# Nanobody changes against a PRC-barrel domain-containing protein

Target, a PRC-barrel domain-containing protein: MRNHMKTTFGQEILTRKVVDAAGDLLGHLADFSVDMDTGDIVAILVVTESGLDPNELPWPTTDGLLAIPVEEVATIGSVIELSS

Starting nanobody, numbered sequentially along the chain: QVQLVESGGGLVQAGGSLRLSCAASGYTDSINVIGWFRQAPGKEREGVAAMIWISGRPLYADSVKGRFTISRDKGKNTVYLQMDSLKPEDTATYYCAARRGLGSISGGAQWGQGTQVTVSS

The predicted pose of the binder on its target:
Amino acid sequence: MRNHMKTTFGQEILTRKVVDAAGDLLGHLADFSVDMDTGDIVAILVVTESGLDPNELPWPTTDGLLAIPVEEVATIGSVIELSS
Amino acid sequence: QVQLVESGGGLVQAGGSLRLSCAASGYTDSINVIGWFRQAPGKEREGVAAMIWISGRPLYADSVKGRFTISRDKGKNTVYLQMDSLKPEDTATYYCAARRGLGSISGGAQWGQGTQVTVSS
Repeated sequence: MRNHMKTTFGQEILTRKVVDAAGDLLGHLADFSVDMDTGDIVAILVVTESGLDPNELPWPTTDGLLAIPVEEVATIGSVIELSS
Repeated sequence: QVQLVESGGGLVQAGGSLRLSCAASGYTDSINVIGWFRQAPGKEREGVAAMIWISGRPLYADSVKGRFTISRDKGKNTVYLQMDSLKPEDTATYYCAARRGLGSISGGAQWGQGTQVTVSS
């Protein structure tokens, strides 16, 4: 990756890390849940880090992805940090 | 800093088709969702179709499923709404909107100017 200048659409978009308030890696951003009536993003959908069981985390899953309410997000940048 | 330009609206008879286009320019890297909303007189603006930018996954309002198709032209930052089997109740001003960041529309949404779609019986 570091020595390659080309990227694919899905790989570049899906590499953003999601960490908890302690800075521990939870996984990476895969998708969003959207309320179609308002257009609001209501949750981020996260592919959990290898070795983490999403069922042992405090958030439900949607189609196998960890569904973290947007209210739990503290900052969004190159890394997404949760408030808890 | 994101600009959205809609095109493709017009007058069409019931059962007909139109294709709307929304070209996004400027700082598009921060767009998380882009899609189409519509507003008829006396009604609240409602979502029609959206594309999740990072996954390419389409979303549709129940009222348009099976009739409307959202798509994206790879490399052009352009989103399309193919509208088939149009009904008079589809008459509305259609807006392209792009959501930057998270949360409410007012917190990060950018809106186009709107394009009129009128479906006559």

All structures, and the effects of each change on binding, were computed rather than measured.

## Step 1: I52->G + R57->S + R99->G + I105->F

In the binder's CDR2, I52 rested on target F32 and V34, while R57 formed a salt bridge with target D31 and a hydrogen bond to the F32 backbone. In CDR3, R99 paired with target D40, and I105 had no lasting contact.

Predicted affinity fell, and the starting design remained the incumbent. The variant could not be placed reliably, perhaps because three contacting side chains had been cut short at once.

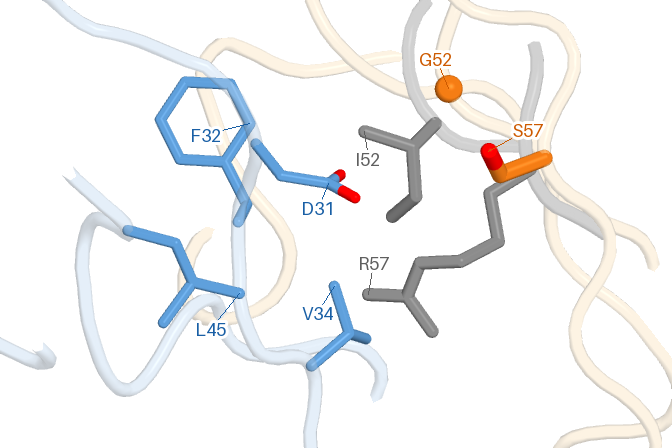
R57->S and I52->G near target D31, F32 and V34, with old side chains gray, new ones orange and target residues blue. Only one of the repeated predictions is pictured each time, with dashes for its possible hydrogen bonds; the text goes by what most predictions agree on, which may be fewer bonds.

## Step 2: I54->Q + L59->V + R99->Y + S104->E

CDR2 residues I54 and L59 covered target L29 and F32, and V34 and M36, respectively. R99 paired with target D40, which its CDR3 neighbor S104 grazed.

The result was a fall in predicted affinity, with no dependable pose. Hydrophobic coverage may have shrunk, and E104 may have been repelled by target D40.

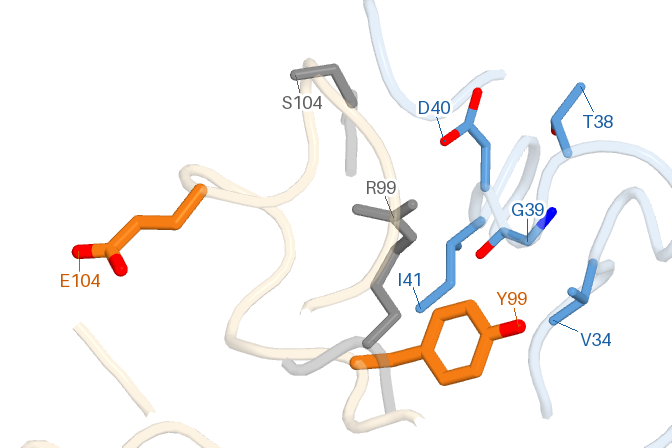
R99->Y and S104->E near target T38, G39, D40 and I41.

## Step 3: V33->T + I52->R + R57->Y + L102->Q

V33 in CDR1 lay against target V34 and I41, I52 against F32 and V34, and R57 beside D31. L102 in CDR3 filled a hydrophobic patch of target F32, I41, I44, V70, V73 and I76.

Predicted affinity fell steeply and the pose became uncertain. Three nonpolar contacts had turned polar or charged, and burying such groups without partners was probably costly.

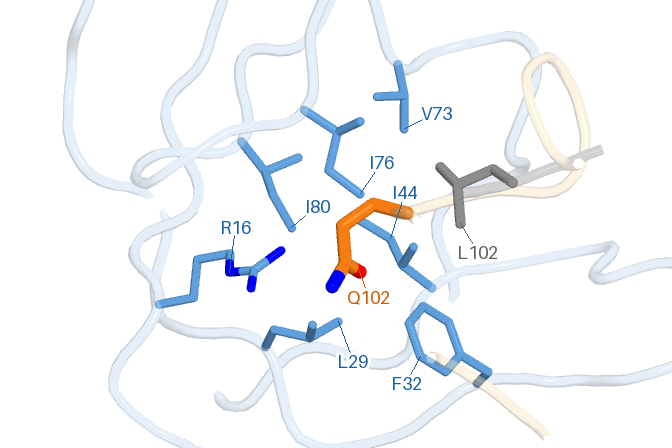
L102->Q near target F32, I44, V73 and I76.

## Step 4: S30->A + N32->L + L102->W

In CDR1, S30 had no persistent contact and N32 lay on target F32. L102 occupied the hydrophobic patch.

Predicted affinity rose, making this variant the incumbent. A30 brushed target G10, and L32 reached target I13, F32 and I41. W102 held no steady contact, but binder I105 now met target I41 and V70. Leucine plausibly suited these nonpolar surroundings better than asparagine, although its contribution was not isolated.

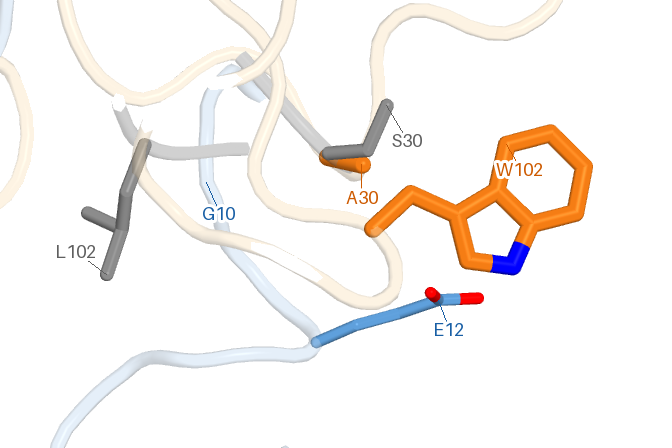
L102->W and S30->A, shown with target G10 and E12.

## Step 5: I54->N + R99->P + S106->L

I54 now touched target L14, L29, A30 and F32. R99 bonded to target D40 and the G39 backbone and leaned on I41. S106 in CDR3 had no regular partner.

A large fall in predicted affinity left the incumbent in place. No trustworthy pose emerged; asparagine may have matched the hydrophobic surface poorly, or proline may have distorted CDR3.

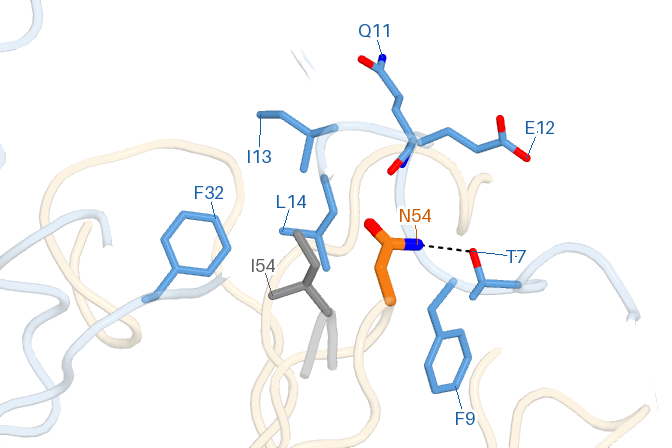
I54->N near target I13, L14 and F32.

## Step 6: D29->R + A50->P + I105->Y

D29 in CDR1 sat against the similarly charged target E12. A50 in CDR2 grazed target M36, and I105 rested on target I41, V70 and I76.

Predicted affinity rose, and all three changes were carried forward. In a shifted pose, R29 skimmed target G10 and Q11, P50 pressed on M36, and Y105 hydrogen-bonded to the A74 backbone. Binder W102 gained target F32, while CDR2 lost some packing. Relieved repulsion, closer packing or the new hydrogen bond could each have helped.

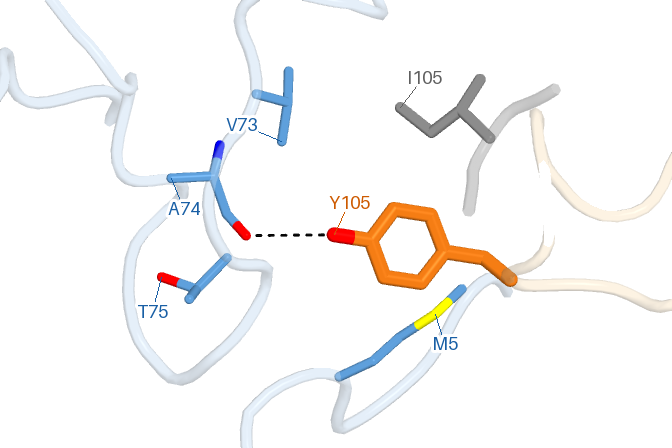
I105->Y near target V73, A74 and T75.

## Step 7: L59->Y + R99->Y + Y105->N

L59 touched target V34. R99 lay along the target's T38–I41 loop, pairing with D40, and Y105 bonded to the target A74 backbone.

The new incumbent stood, as predicted affinity fell sharply. With no credible pose, the cause was unclear: tyrosine may have crowded position 59 or 99, while asparagine lacked the reach of Y105.

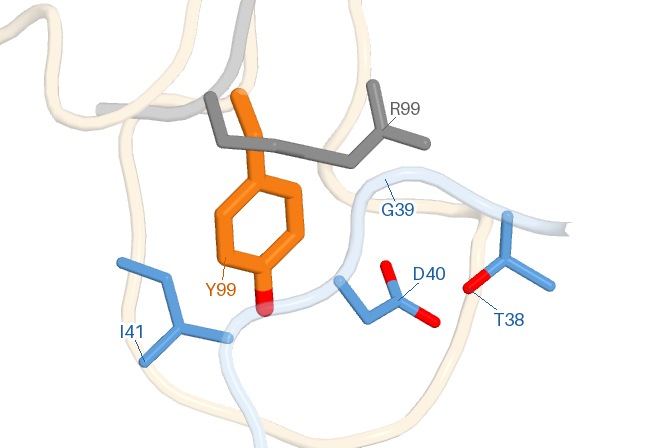
R99->Y beside target T38, G39, D40 and I41.

## Step 8: R29->S + I52->W + G101->T

All three residues made only light contact: R29 with target G10 and Q11, I52 with D31, F32 and V34, and G101 in CDR3 with I41.

Predicted affinity fell heavily, and the complex could not be modelled with confidence. Light contact need not mean spare room, and the larger side chains at 52 and 101 may not have fitted.

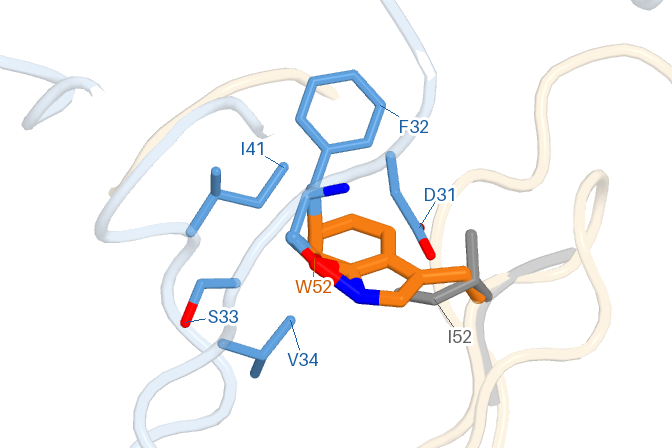
I52->W near target D31, F32 and V34.

## Step 9: L32->F + I54->N + Y105->N

L32 lay on target G10, F32 and I41, I54 on target L14, and Y105 bonded to the target A74 backbone.

Here predicted affinity fell a long way. Binder F32 met target I13, F32 and I41, and N54 still touched L14, but N105 had no lasting contact. The lost tyrosine interaction and a polar group against leucine were both plausible causes.

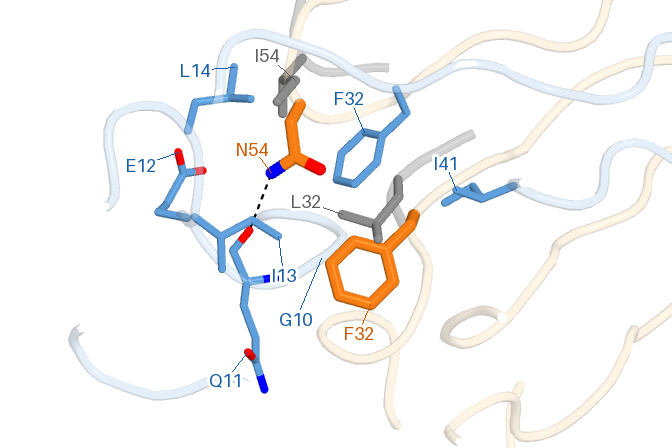
L32->F and I54->N near target I13, L14, F32 and I41.

## Step 10: R29->E + V33->F + R99->S + W102->L

R29 grazed target G10 and Q11, V33 lay on V34 and I41, and R99 paired with D40. W102 by now filled the hydrophobic patch once held by leucine.

This combination brought a steep fall in predicted affinity and no reliable pose. Leucine had occupied that patch in the starting design, so crowding by F33 or lost packing at 99 may have mattered as much as the smaller side chain at 102.

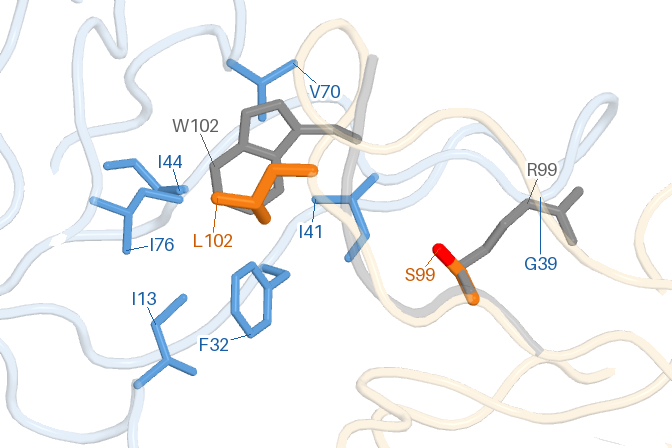
W102->L and R99->S near target F32, I41, I44, V70 and I76.

## Step 11: R29->D + A30->S + I52->L + R99->G

R29 and A30 skimmed the target's T8–Q11 stretch, and I52 lightly touched D31, F32 and V34. R99 ran along the loop containing target D40 and I41.

Predicted affinity fell far below the incumbent's, leaving the pose unresolved. Glycine offered no side chain to cover target I41, and leucine's different branching may have fitted position 52 poorly.

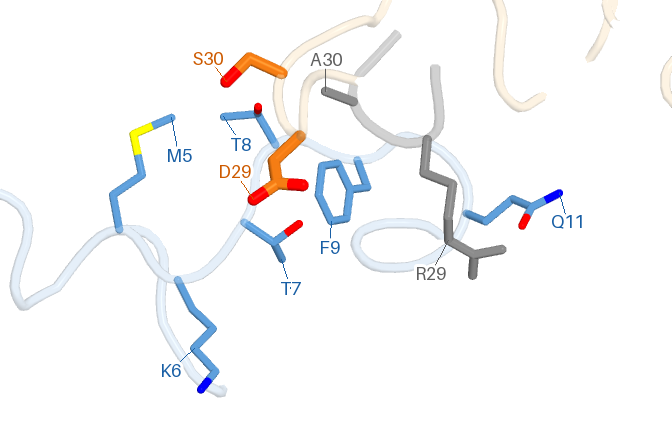
R29->D and A30->S near target T8, F9 and Q11.

## Step 12: L32->Y + R57->V + G101->K + Y105->N

L32 and G101 both touched target I41, with L32 also on G10 and F32. R57 bonded to target D31 and the F32 backbone, and Y105 to the A74 backbone.

Again the fall in predicted affinity was large, and no firm pose was found. Valine could not supply either of arginine's bonds, and lysine probably brought unwelcome bulk and charge to a nonpolar area.

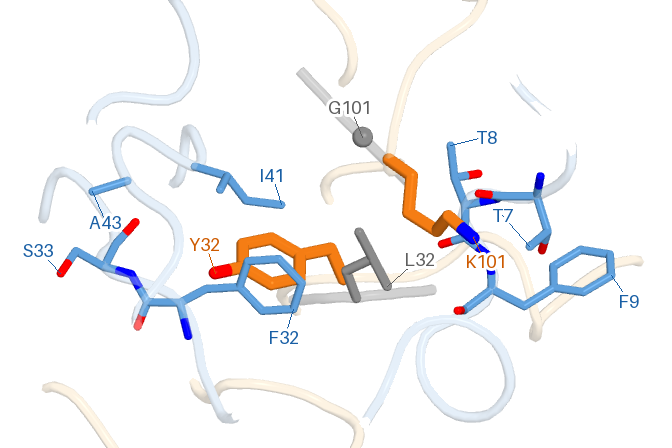
L32->Y and G101->K near target F9, F32 and I41.

## Step 13: R29->D + I52->V + S55->L + R99->E

R29 brushed target G10 and Q11, and I52 brushed D31, F32 and V34. S55 in CDR2 had no steady partner, while R99 retained its salt bridge to target D40.

Predicted affinity rose, and this variant became the incumbent. D29 formed a backbone-to-backbone hydrogen bond with target Q11, V52 kept the light contacts, and L55 packed against L14 and D31. E99 still covered target I41 but sat near the like charge of D40. The salt bridge was therefore dispensable in this combination; the new packing and backbone bond may have outweighed the repulsion.

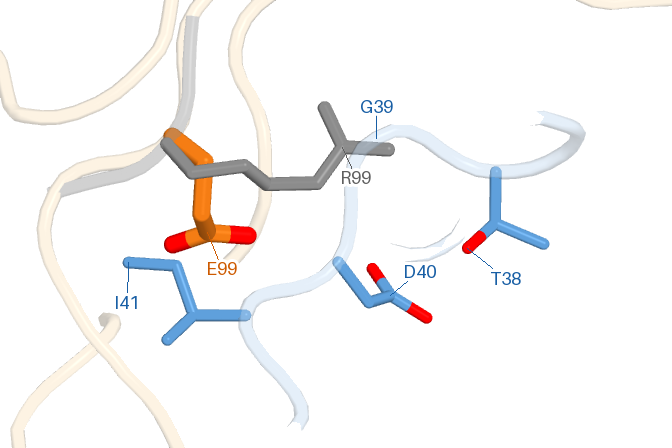
R99->E beside target T38, G39, D40 and I41.

## Step 14: Y27->L + R57->Y + G101->Y

Y27 in CDR1 had no consistent contact. R57 held target D31 and the F32 backbone, and G101 grazed target F9 and I41.

Predicted affinity fell markedly, with no convincing pose. Tyrosine could not reproduce the salt bridge at 57, and it may have been too large for the space at 101.

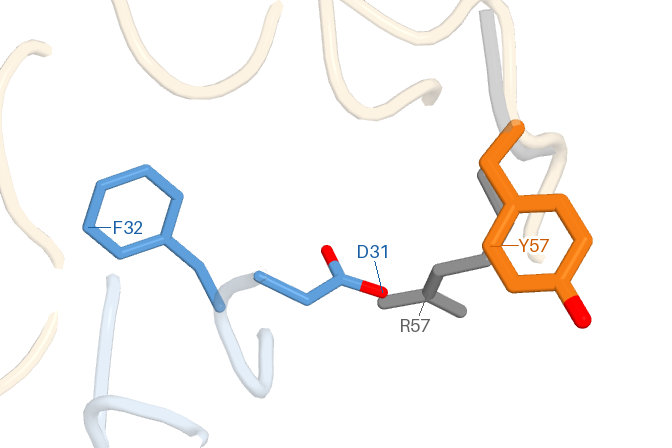
R57->Y beside target D31 and F32.

## Step 15: A30->P + V33->H + Y105->R

A30 lightly touched target T8 and G10, and V33 rested on V34 and I41. Y105 now lay against target K6, F9 and I76, hydrogen-bonding to the I76 backbone.

A deep fall in predicted affinity followed, and the pose was uncertain. Histidine may have suited the nonpolar site poorly, arginine may have been repelled by target K6, and proline may have strained CDR1.

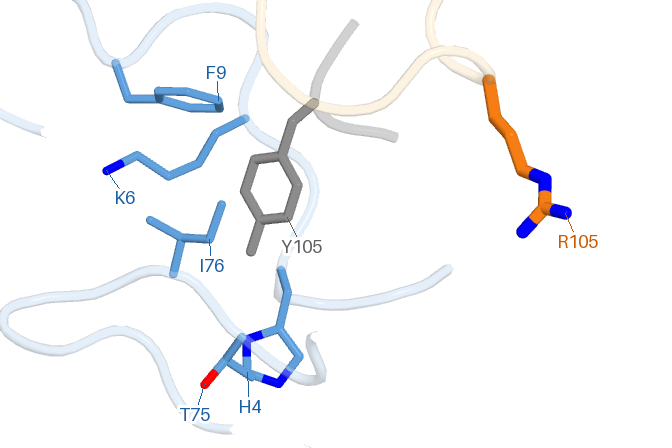
Y105->R near target K6, F9 and I76.

## Step 16: R100->V + W102->N + G107->R

Within CDR3, R100 skimmed target T8 and F9, and G107 had no stable contact. W102 was seated among target F9, F32, I41, I44, V70, V73 and I76.

Predicted affinity fell, and the pose shifted. V100 lost contact, N102 only grazed target I76, and binder Y105 left target K6 and F9. R107 gained a salt bridge to target E71, but this and other new contacts apparently did not make up for the lost tryptophan packing.

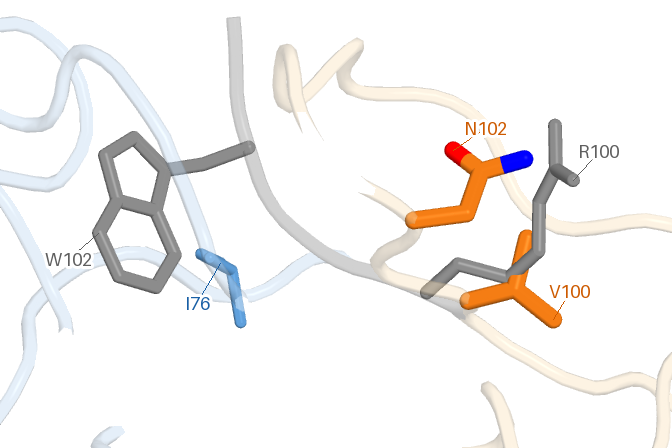
W102->N and R100->V, shown with target I76.

## The resulting design

The best design came from step 13: QVQLVESGGGLVQAGGSLRLSCAASGYTDAILVIGWFRQAPGKEREGVAPMVWILGRPLYADSVKGRFTISRDKGKNTVYLQMDSLKPEDTATYYCAAERGWGSYSGGAQWGQGTQVTVSS

Relative to the start, it carried S30->A + N32->L + A50->P + I52->V + S55->L + R99->E + L102->W + I105->Y. Its predicted affinity was far higher, and its modelled interface was moderately confident.

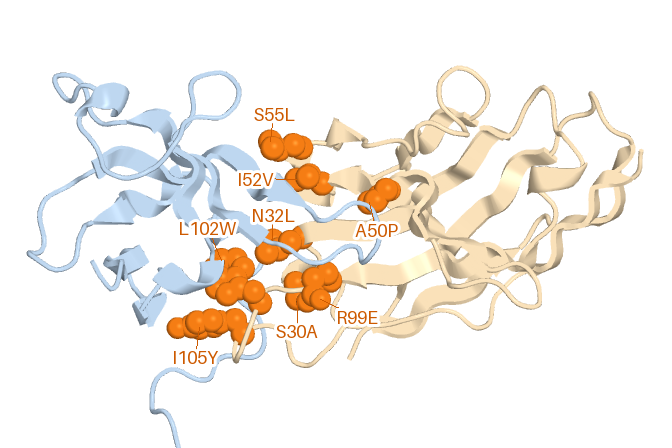
The whole final complex, with the target pale blue, the binder pale orange and side chains differing from the start as orange spheres.

## What the predictions favored

Because changes always came in groups, these preferences were inferences. The predictions chiefly favored hydrophobic coverage: tryptophan at binder 102 in the patch around target F32, I41 and I76, flanked by leucine at 32, valine at 33 and tyrosine at 105. Nonpolar residues at 54 and 55 covered target L14, P50 met M36, and framework F37 lay on T38 and G39.

Among polar contacts, they favored arginine at 57 against target D31, along with backbone hydrogen bonds from binder 29 and 105. Position 99 accepted either charge, with both arginine and glutamate covering target I41.

The predictions disfavored combinations that replaced R57 or Y105, put polar residues at 33, 54 or 102, added bulk at 33 or 101, or replaced the beta-branched residue at 52 with anything other than valine.